# Mutational analysis of a nanobody designed against a glutamyl-tRNA amidotransferase

The target is a glutamyl-tRNA amidotransferase from Candidatus Moranbacteria, or possibly one domain of it. The site is a largely helical surface where charged side chains surround hydrophobic ones.

Target sequence: MNLHEQIETDLKSALKSGEKEKAGALRFLIAAIKNFQIEKKAQDEQYLSDDDVISVLKRQAKQRKDSIIQYEKGSRAELAEKEKKELAILENYLPAQMGENEVRKIVEAKMEELGISDKSGFGRLMGAVMKEAQGKAEGDVVKKIVDEKLSSSQS

Starting nanobody sequence: QWQLVESGGGLVQAGGSLRLSCTASGFTFYFKPMGWYRQTAGNEREWVAFITFFGYANYADSVKGRFTISRDNAKNTVYLQMNSLKPEDTAVYYCATRYIDIDDDYTRSIYWGQGTPVTVSS

Folding the sequences together gives this model.
Amino acid sequence: MNLHEQIETDLKSALKSGEKEKAGALRFLIAAIKNFQIEKKAQDEQYLSDDDVISVLKRQAKQRKDSIIQYEKGSRAELAEKEKKELAILENYLPAQMGENEVRKIVEAKMEELGISDKSGFGRLMGAVMKEAQGKAEGDVVKKIVDEKLSSSQS
Amino acid sequence: QWQLVESGGGLVQAGGSLRLSCTASGFTFYFKPMGWYRQTAGNEREWVAFITFFGYANYADSVKGRFTISRDNAKNTVYLQMNSLKPEDTAVYYCATRYIDIDDDYTRSIYWGQGTPVTVSS
Repeated sequence: MNLHEQIETDLKSALKSGEKEKAGALRFLIAAIKNFQIEKKAQDEQYLSDDDVISVLKRQAKQRKDSIIQYEKGSRAELAEKEKKELAILENYLPAQMGENEVRKIVEAKMEELGISDKSGFGRLMGAVMKEAQGKAEGDVVKKIVDEKLSSSQS
Repeated sequence: QWQLVESGGGLVQAGGSLRLSCTASGFTFYFKPMGWYRQTAGNEREWVAFITFFGYANYADSVKGRFTISRDNAKNTVYLQMNSLKPEDTAVYYCATRYIDIDDDYTRSIYWGQGTPVTVSS
């Protein structure tokens, strides 16, 4: 189940169970997703990709953080608390990130699979590892480990 | 100020069970995702389990079927039930929650507890 579909499922569940705060925050998120679909001319697609949903989540999180700062400066604590609750809900939908140990295993497996052992294969190895990680690993983490593995084989 | 306080660690024989608890304060626990990480000697912390505010749980492959995460929102507490323990499960276990850190290039930041040690003897 992709992330967009999960968010819609959670909204339906919150509505059925009468969980008004959960439903309200998820309605705003779904509205933001639909607006993003319009901006990208992707209304034909039933669901956005996970990468596009993550972009929506980050934009919504930034908006709420900015509002919290302004409400606290203006001594509007009740409004800041509402924004903090909505921000906390968004934090549930970001995917788990791979740790370095999981990334290292993927790098080692792809080095064996592709026969890559030196720097000439850097681009091929990076591409294969990023594809296998399915967006759960940061490029900087993967680059660090690939550099380590390709440098080790030279010594 | 946020606080996460772990308890329930200790020494246990291989094949045994242990239940970890984590009590949270200083934030709106009901809406926050909660999780457990662990750190073995000489290694980085690794993810173990995660539970959403809806109660949906996810696990690292190494613990699937043996560990169960749960939450009690009335007590602001998250639990990790660890069954069929192996010597390789020996680690310091950390309660954690995620937050979005816009300044850190959109990566999710993790707030950590103090940790509770678990030793599984063979």

Residues are numbered sequentially along each chain, without an antibody numbering scheme. All three binding loops of the 122-residue nanobody (CDR1, CDR2 and CDR3) meet the target. Each variant is made from, and compared with, the best design so far, called the current lead. All structures and effects on binding are computed rather than measured.

## 1. Phenylalanine 53 to isoleucine

Mutating phenylalanine 53 to isoleucine reduces predicted target engagement. In CDR2, Phe53 rests against target Lys22, Ile89, Asn92 and Tyr93, and its backbone hydrogen-bonds to Asn92. The variant cannot be placed reliably, perhaps because a smaller, branched side chain cannot cover the same surface.

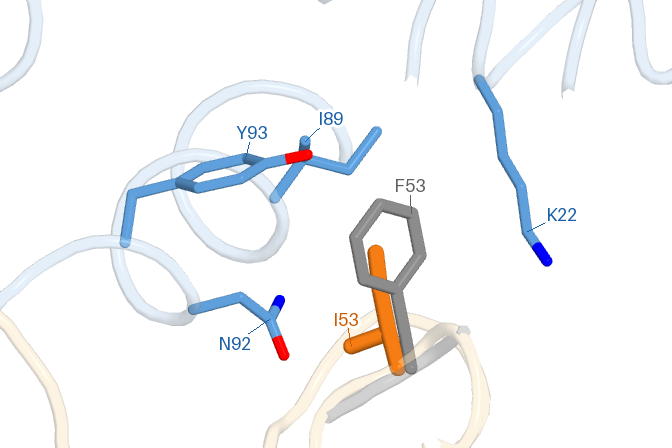
Phenylalanine 53 (gray) to isoleucine (orange), overlaid on the earlier pose, with target Lys22, Ile89, Asn92 and Tyr93 in blue. Here and below, any dashes link polar atoms that lie close in one sampled model; some don't hold up in repeat predictions, and the text doesn't count them.

## 2. Phenylalanine 31 to leucine

With phenylalanine 31 mutated to leucine, the nanobody is predicted to bind less tightly. The CDR1 ring contacts target Glu21, Lys85 and Ile89. Leucine may fill this space less well in the starting loop, although the modelled complex is too uncertain to tell.

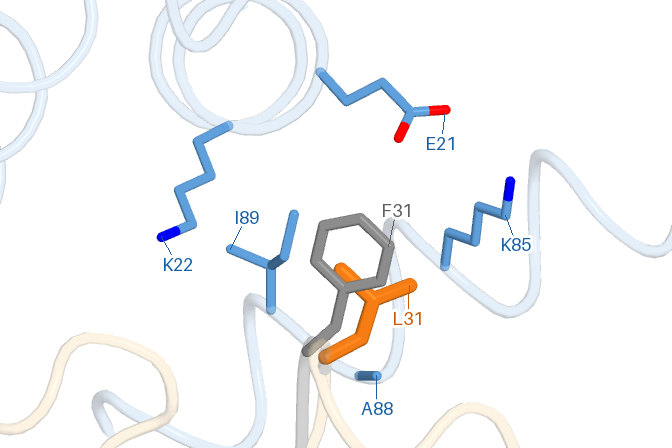
Phenylalanine 31 to leucine, overlaid on the earlier pose near target Glu21, Lys85 and Ile89.

## 3. Tyrosine 56 to arginine

Predicted affinity for the tyrosine 56 to arginine variant goes up. This CDR2 position exchanges a hydrogen bond to target Asp10 for a salt bridge, suggesting that positive charge suits it. Elsewhere, binder Glu44 and Arg108 gain salt bridges to target Arg104 and Glu138, respectively. The variant becomes the current lead.

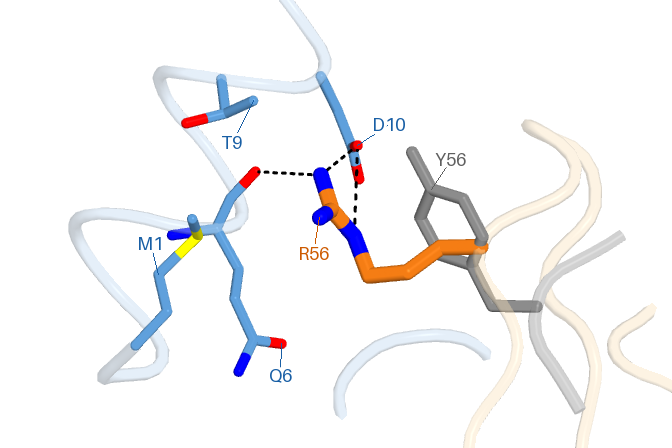
Tyrosine 56 to arginine, beside target Gln6, Thr9 and Asp10.

## 4. Positions 52, 56 and 103

The binder with threonine 52 to valine, arginine 56 to isoleucine and aspartate 103 to glutamine is predicted to fall far short of the current lead. In the lead, Thr52 contacts target Asn92, Arg56 pairs with target Asp10, and Asp103 grazes target Lys65. No dependable pose emerges. Losing the salt bridge plausibly contributes, but the mutations cannot be separated.

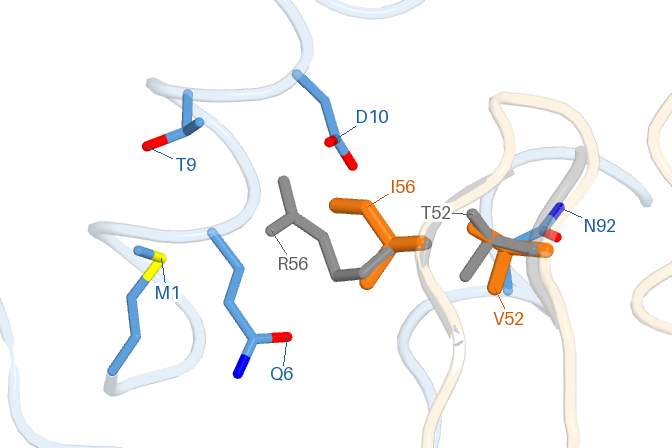
Arginine 56 to isoleucine and threonine 52 to valine, overlaid on the earlier pose near target Asp10 and Asn92.

## 5. Arginine 56 to lysine

Mutating arginine 56 to lysine lowers modelled engagement. Lysine keeps the charge but lies against target Gln6 instead of pairing with Asp10, and binder Glu44 loses target Arg104. Arginine's longer reach and broad guanidinium group probably matter alongside its charge.

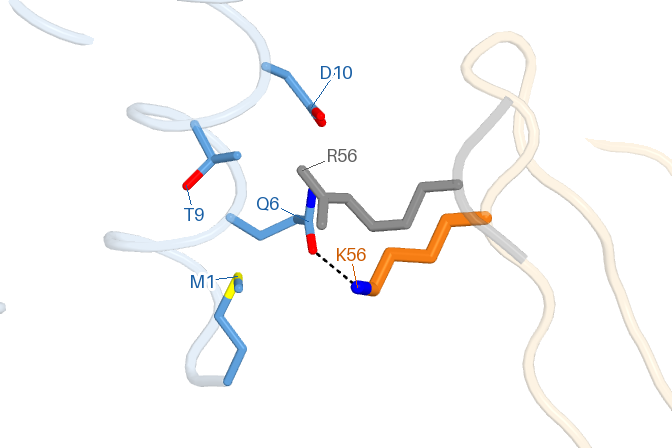
Arginine 56 to lysine, beside target Gln6 and Asp10.

## 6. Proline 33 to leucine

With proline 33 mutated to leucine, binding is expected to weaken. In CDR1, Pro33 contacts target Glu91 and Asn92. Leucine keeps only Asn92, adding a backbone hydrogen bond to it. Binder Phe53 also loses packing against target Ile89 and Asn92, which new contacts by neighbouring Phe54 apparently do not offset.

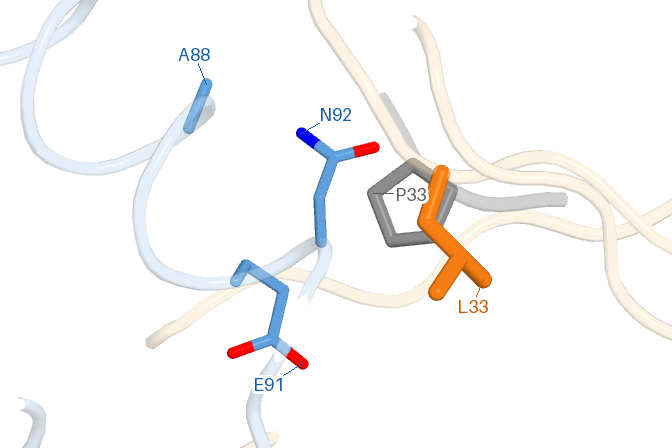
Proline 33 to leucine, beside target Ala88, Glu91 and Asn92.

## 7. Positions 56, 102 and 106

Predicted affinity for the variant combining arginine 56 to glycine, isoleucine 102 to leucine and tyrosine 106 to arginine goes down. The binder shifts, with position 56 losing target Asp10 and position 106 losing target Lys58. In CDR3, Leu102 retains target Lys65 and adds Ile68. No single mutation can be blamed.

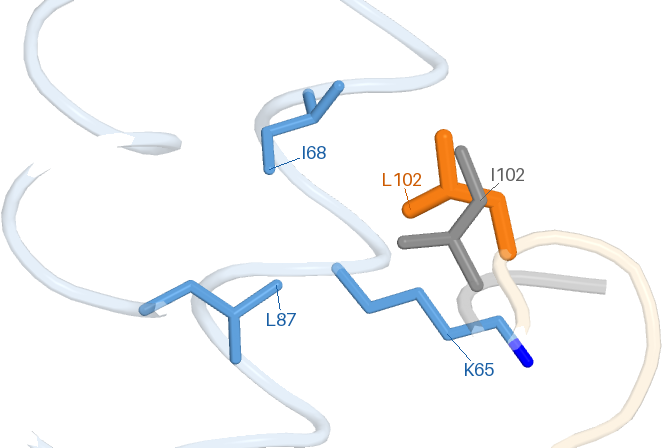
Isoleucine 102 to leucine, beside target Lys65, Ile68 and Leu87.

## 8. Tyrosine 30 to threonine

The binder with tyrosine 30 to threonine roughly matches the current lead in predicted binding. In CDR1, Tyr30 packs against and hydrogen-bonds to target Lys22, whereas threonine makes no lasting contact. That interaction may be dispensable, or offset by new packing of binder Phe54 against target Ile89 and Tyr93. Tyr30 is retained.

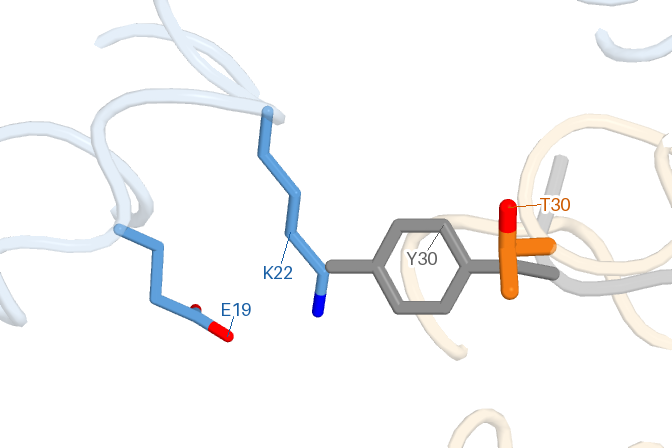
Tyrosine 30 to threonine, beside target Glu19 and Lys22.

## 9. Positions 30, 52 and 100

Together, tyrosine 30 to tryptophan, threonine 52 to lysine and isoleucine 100 to proline sharply reduce predicted engagement, leaving no reliable pose. In the lead, Tyr30 and Thr52 meet target Lys22 and Asn92, respectively. Ile100 in CDR3 contacts target Leu87, Glu91 and Leu94, with a backbone hydrogen bond to Glu91. Proline lacks a backbone amide hydrogen and could break that bond, though the other two, bulkier replacements may also interfere.

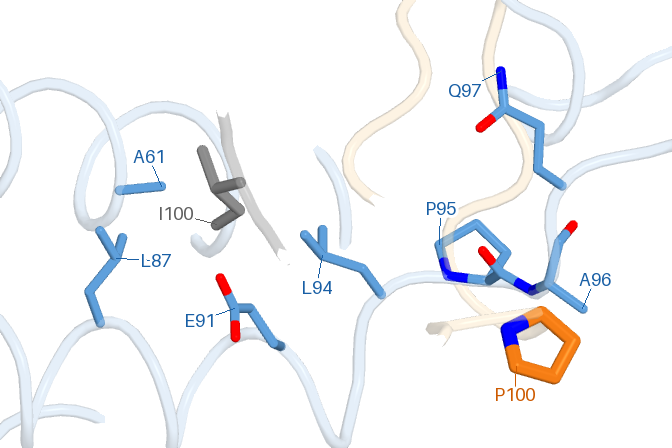
Isoleucine 100 to proline, overlaid on the earlier pose near target Leu87, Glu91 and Leu94.

## 10. Isoleucine 100 to arginine

With isoleucine 100 mutated to arginine, modelled binding is less tight. The binder repositions, and Arg100 only brushes target Glu91, abandoning Leu87 and Leu94. Salt bridges to target Arg104 and Glu138 also disappear. A charged side chain seems poorly suited to this leucine patch, despite the adjacent glutamate.

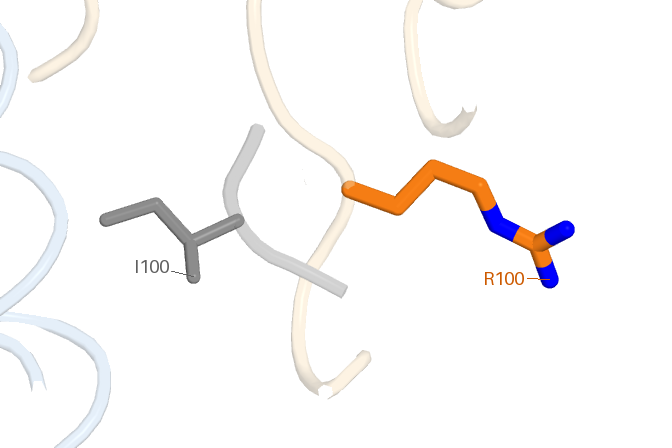
Isoleucine 100 to arginine, with the earlier binder overlaid on the new pose.

## 11. Isoleucine 100 to lysine

Predicted affinity for the isoleucine 100 to lysine variant drops steeply. Its placement is too uncertain to assign contacts. As with arginine, the likely cost is replacing hydrophobic packing against target Leu87 and Leu94 with a charge that prefers water.

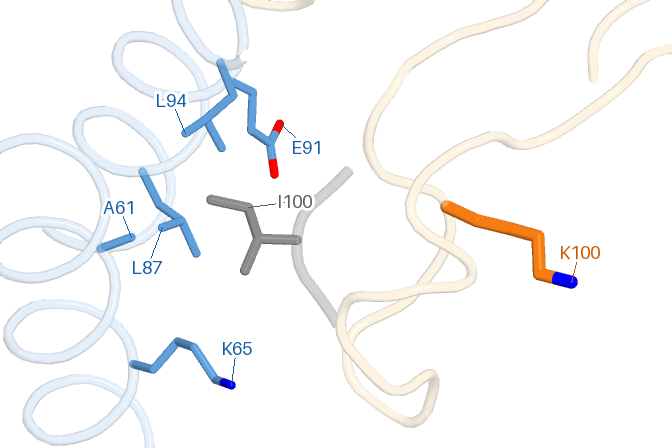
Isoleucine 100 to lysine, overlaid on the earlier pose near target Leu87, Glu91 and Leu94.

## 12. Phenylalanine 54 to lysine

The binder with phenylalanine 54 to lysine is predicted to underperform the current lead by a wide margin, and its pose is unresolved. In CDR2, Phe54 covers target Asp10, Ala14, Lys22 and Leu26. Lysine probably sacrifices this largely nonpolar packing while bringing like charge near target Lys22.

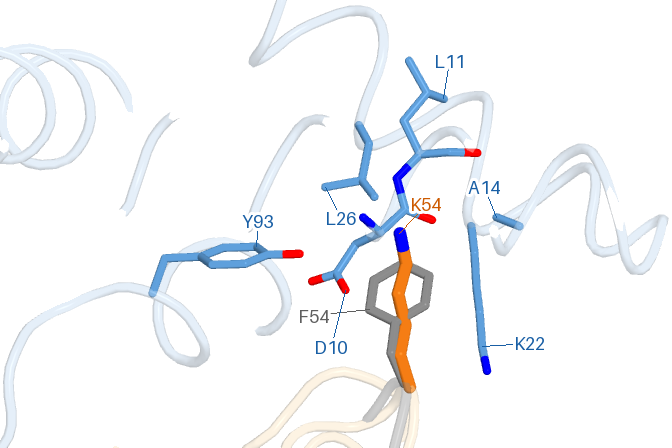
Phenylalanine 54 to lysine, overlaid on the earlier pose near target Asp10, Ala14, Lys22 and Leu26.

## 13. Positions 32, 33 and 101

Combining lysine 32 to arginine, proline 33 to arginine and aspartate 101 to glycine improves predicted engagement. Arg33 hydrogen-bonds to the backbone of target Glu91, Asn92 and Leu94, where a helix ends and carbonyl groups are typically exposed. Position 32 keeps target Ala88 but loses its salt bridge to Glu91, which now pairs with binder Arg108. Position 101 keeps its backbone bond to target Lys65. Arg33 is a plausible contributor, but is not isolated here. All three mutations are carried forward.

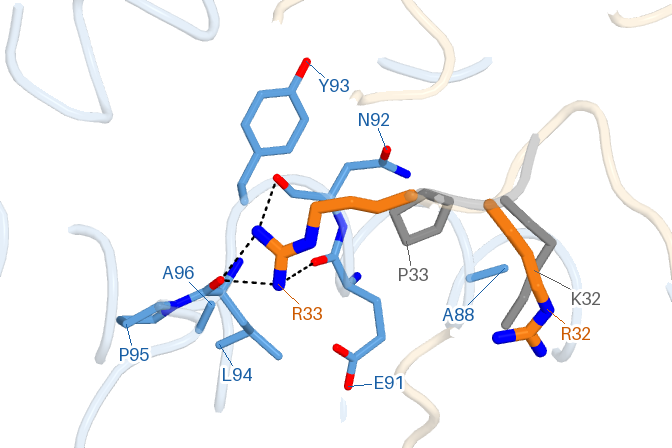
Proline 33 to arginine and lysine 32 to arginine, beside target Ala88, Glu91, Asn92 and Leu94.

## 14. Isoleucine 110 to tyrosine

With isoleucine 110 mutated to tyrosine, the nanobody is expected to bind less tightly. Ile110 in CDR3 scarcely reaches target Glu138, while tyrosine lies against both Gln97 and Glu138. However, binder Arg33 and Arg108 lose hydrogen bonds to the target backbone at Asn92 and Pro95, respectively, which may outweigh the contacts gained.

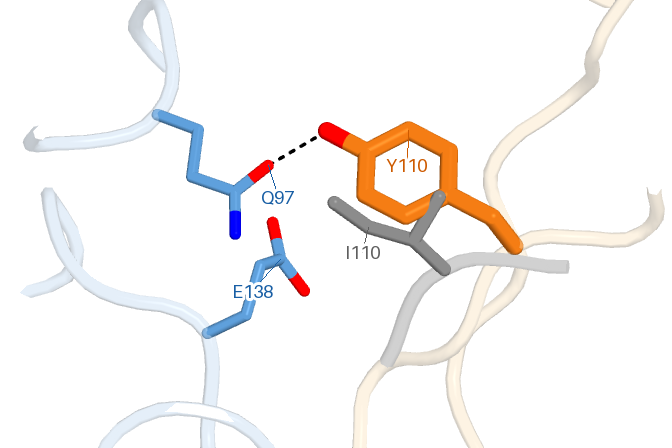
Isoleucine 110 to tyrosine, beside target Gln97 and Glu138.

## 15. Phenylalanine 31 to leucine

Predicted affinity for the phenylalanine 31 to leucine variant of the current lead rises substantially. Leucine keeps target Lys85, Ile89 and the backbone bond to Asn92, and exchanges Glu21 for Lys22. Binder Tyr30 now hydrogen-bonds to target Glu21, and binder Thr28 reaches target Lys85. The same mutation is unfavorable in variant 2, so its effect depends on the intervening changes, plausibly those at neighbouring positions 32 and 33. Leu31 is carried forward.

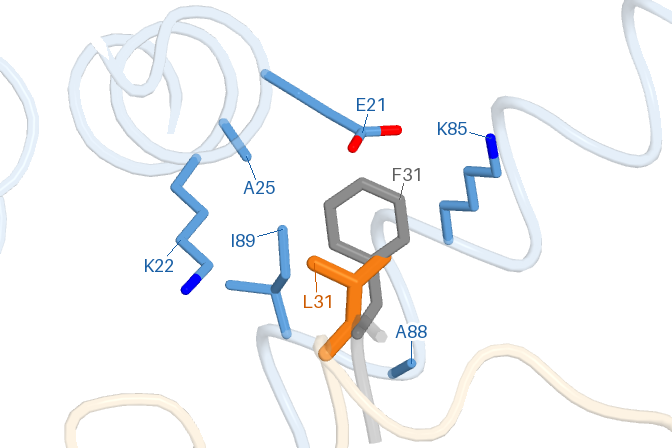
Phenylalanine 31 to leucine, beside target Glu21, Lys22, Lys85 and Ile89.

## 16. Serine 109 to arginine

The binder with serine 109 to arginine is predicted to bind about as well as the current lead. Ser109 in CDR3 only skims target Glu138, and arginine finds no steady partner, consistent with a peripheral position. The mutation is not kept.

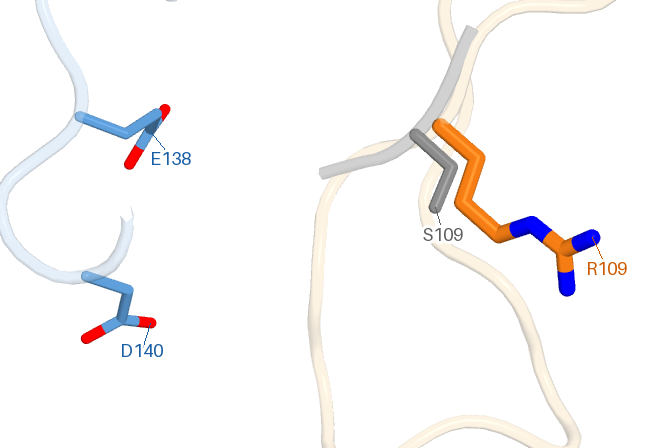
Serine 109 to arginine, near target Glu138 and Asp140.

## 17. Arginine 33 to asparagine

Mutating arginine 33 to asparagine greatly reduces predicted engagement. Asparagine still bonds to target Asn92 but loses the salt bridge to Glu91 and the hydrogen bonds to the Glu91 and Leu94 backbone. The binder moves, and its Phe53 loses the backbone bond to target Asn92. This single mutation supports a need for arginine's length and charge here.

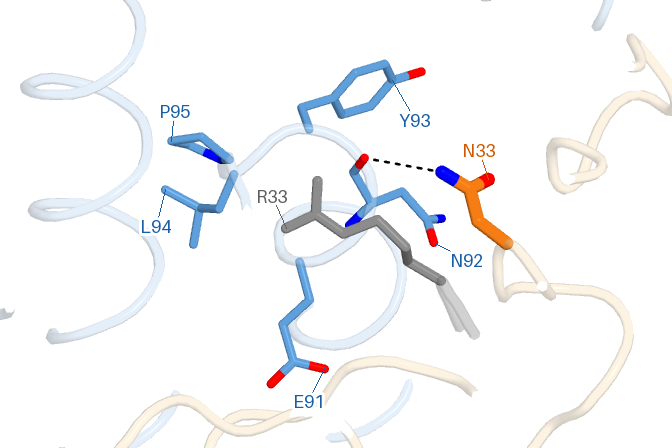
Arginine 33 to asparagine, beside target Glu91, Asn92 and Leu94.

## Final design and target preferences

Variant 15 is the best design, with predicted binding far above that of the start. It carries Leu31, Arg32, Arg33, Arg56 and Gly101.

Final nanobody sequence: QWQLVESGGGLVQAGGSLRLSCTASGFTFYLRRMGWYRQTAGNEREWVAFITFFGRANYADSVKGRFTISRDNAKNTVYLQMNSLKPEDTAVYYCATRYIGIDDDYTRSIYWGQGTPVTVSS

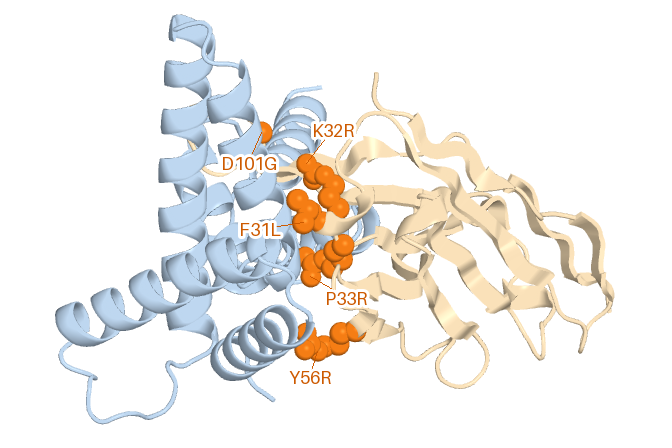
The final complex, with the target in pale blue, the binder in pale orange and side chains that differ from the start as orange spheres.

The predictions favor hydrophobic packing supported by precisely placed arginines. Binder positions 53 and 54 suit phenylalanine, covering the surface around target Lys22, Leu26, Ile89 and Tyr93, while position 100 suits isoleucine against target Leu87. Arginine is favored at binder position 33, engaging the target helix end from Glu91 to Leu94, and at position 56, pairing with target Asp10. At binder position 31, leucine is preferred against target Lys85 and Ile89, but only in the background carrying the other retained mutations.

The predictions disfavor positive charge at binder positions 54 and 100, isoleucine in place of the ring at 53, and shorter substitutes for Arg33 or Arg56, even lysine at the latter. Binder positions 30 and 109 tolerate the single mutations tried, whereas tyrosine at 110 adds contact yet lowers predicted affinity, suggesting that extra packing at the edge is not worth disturbing the central hydrogen bonds.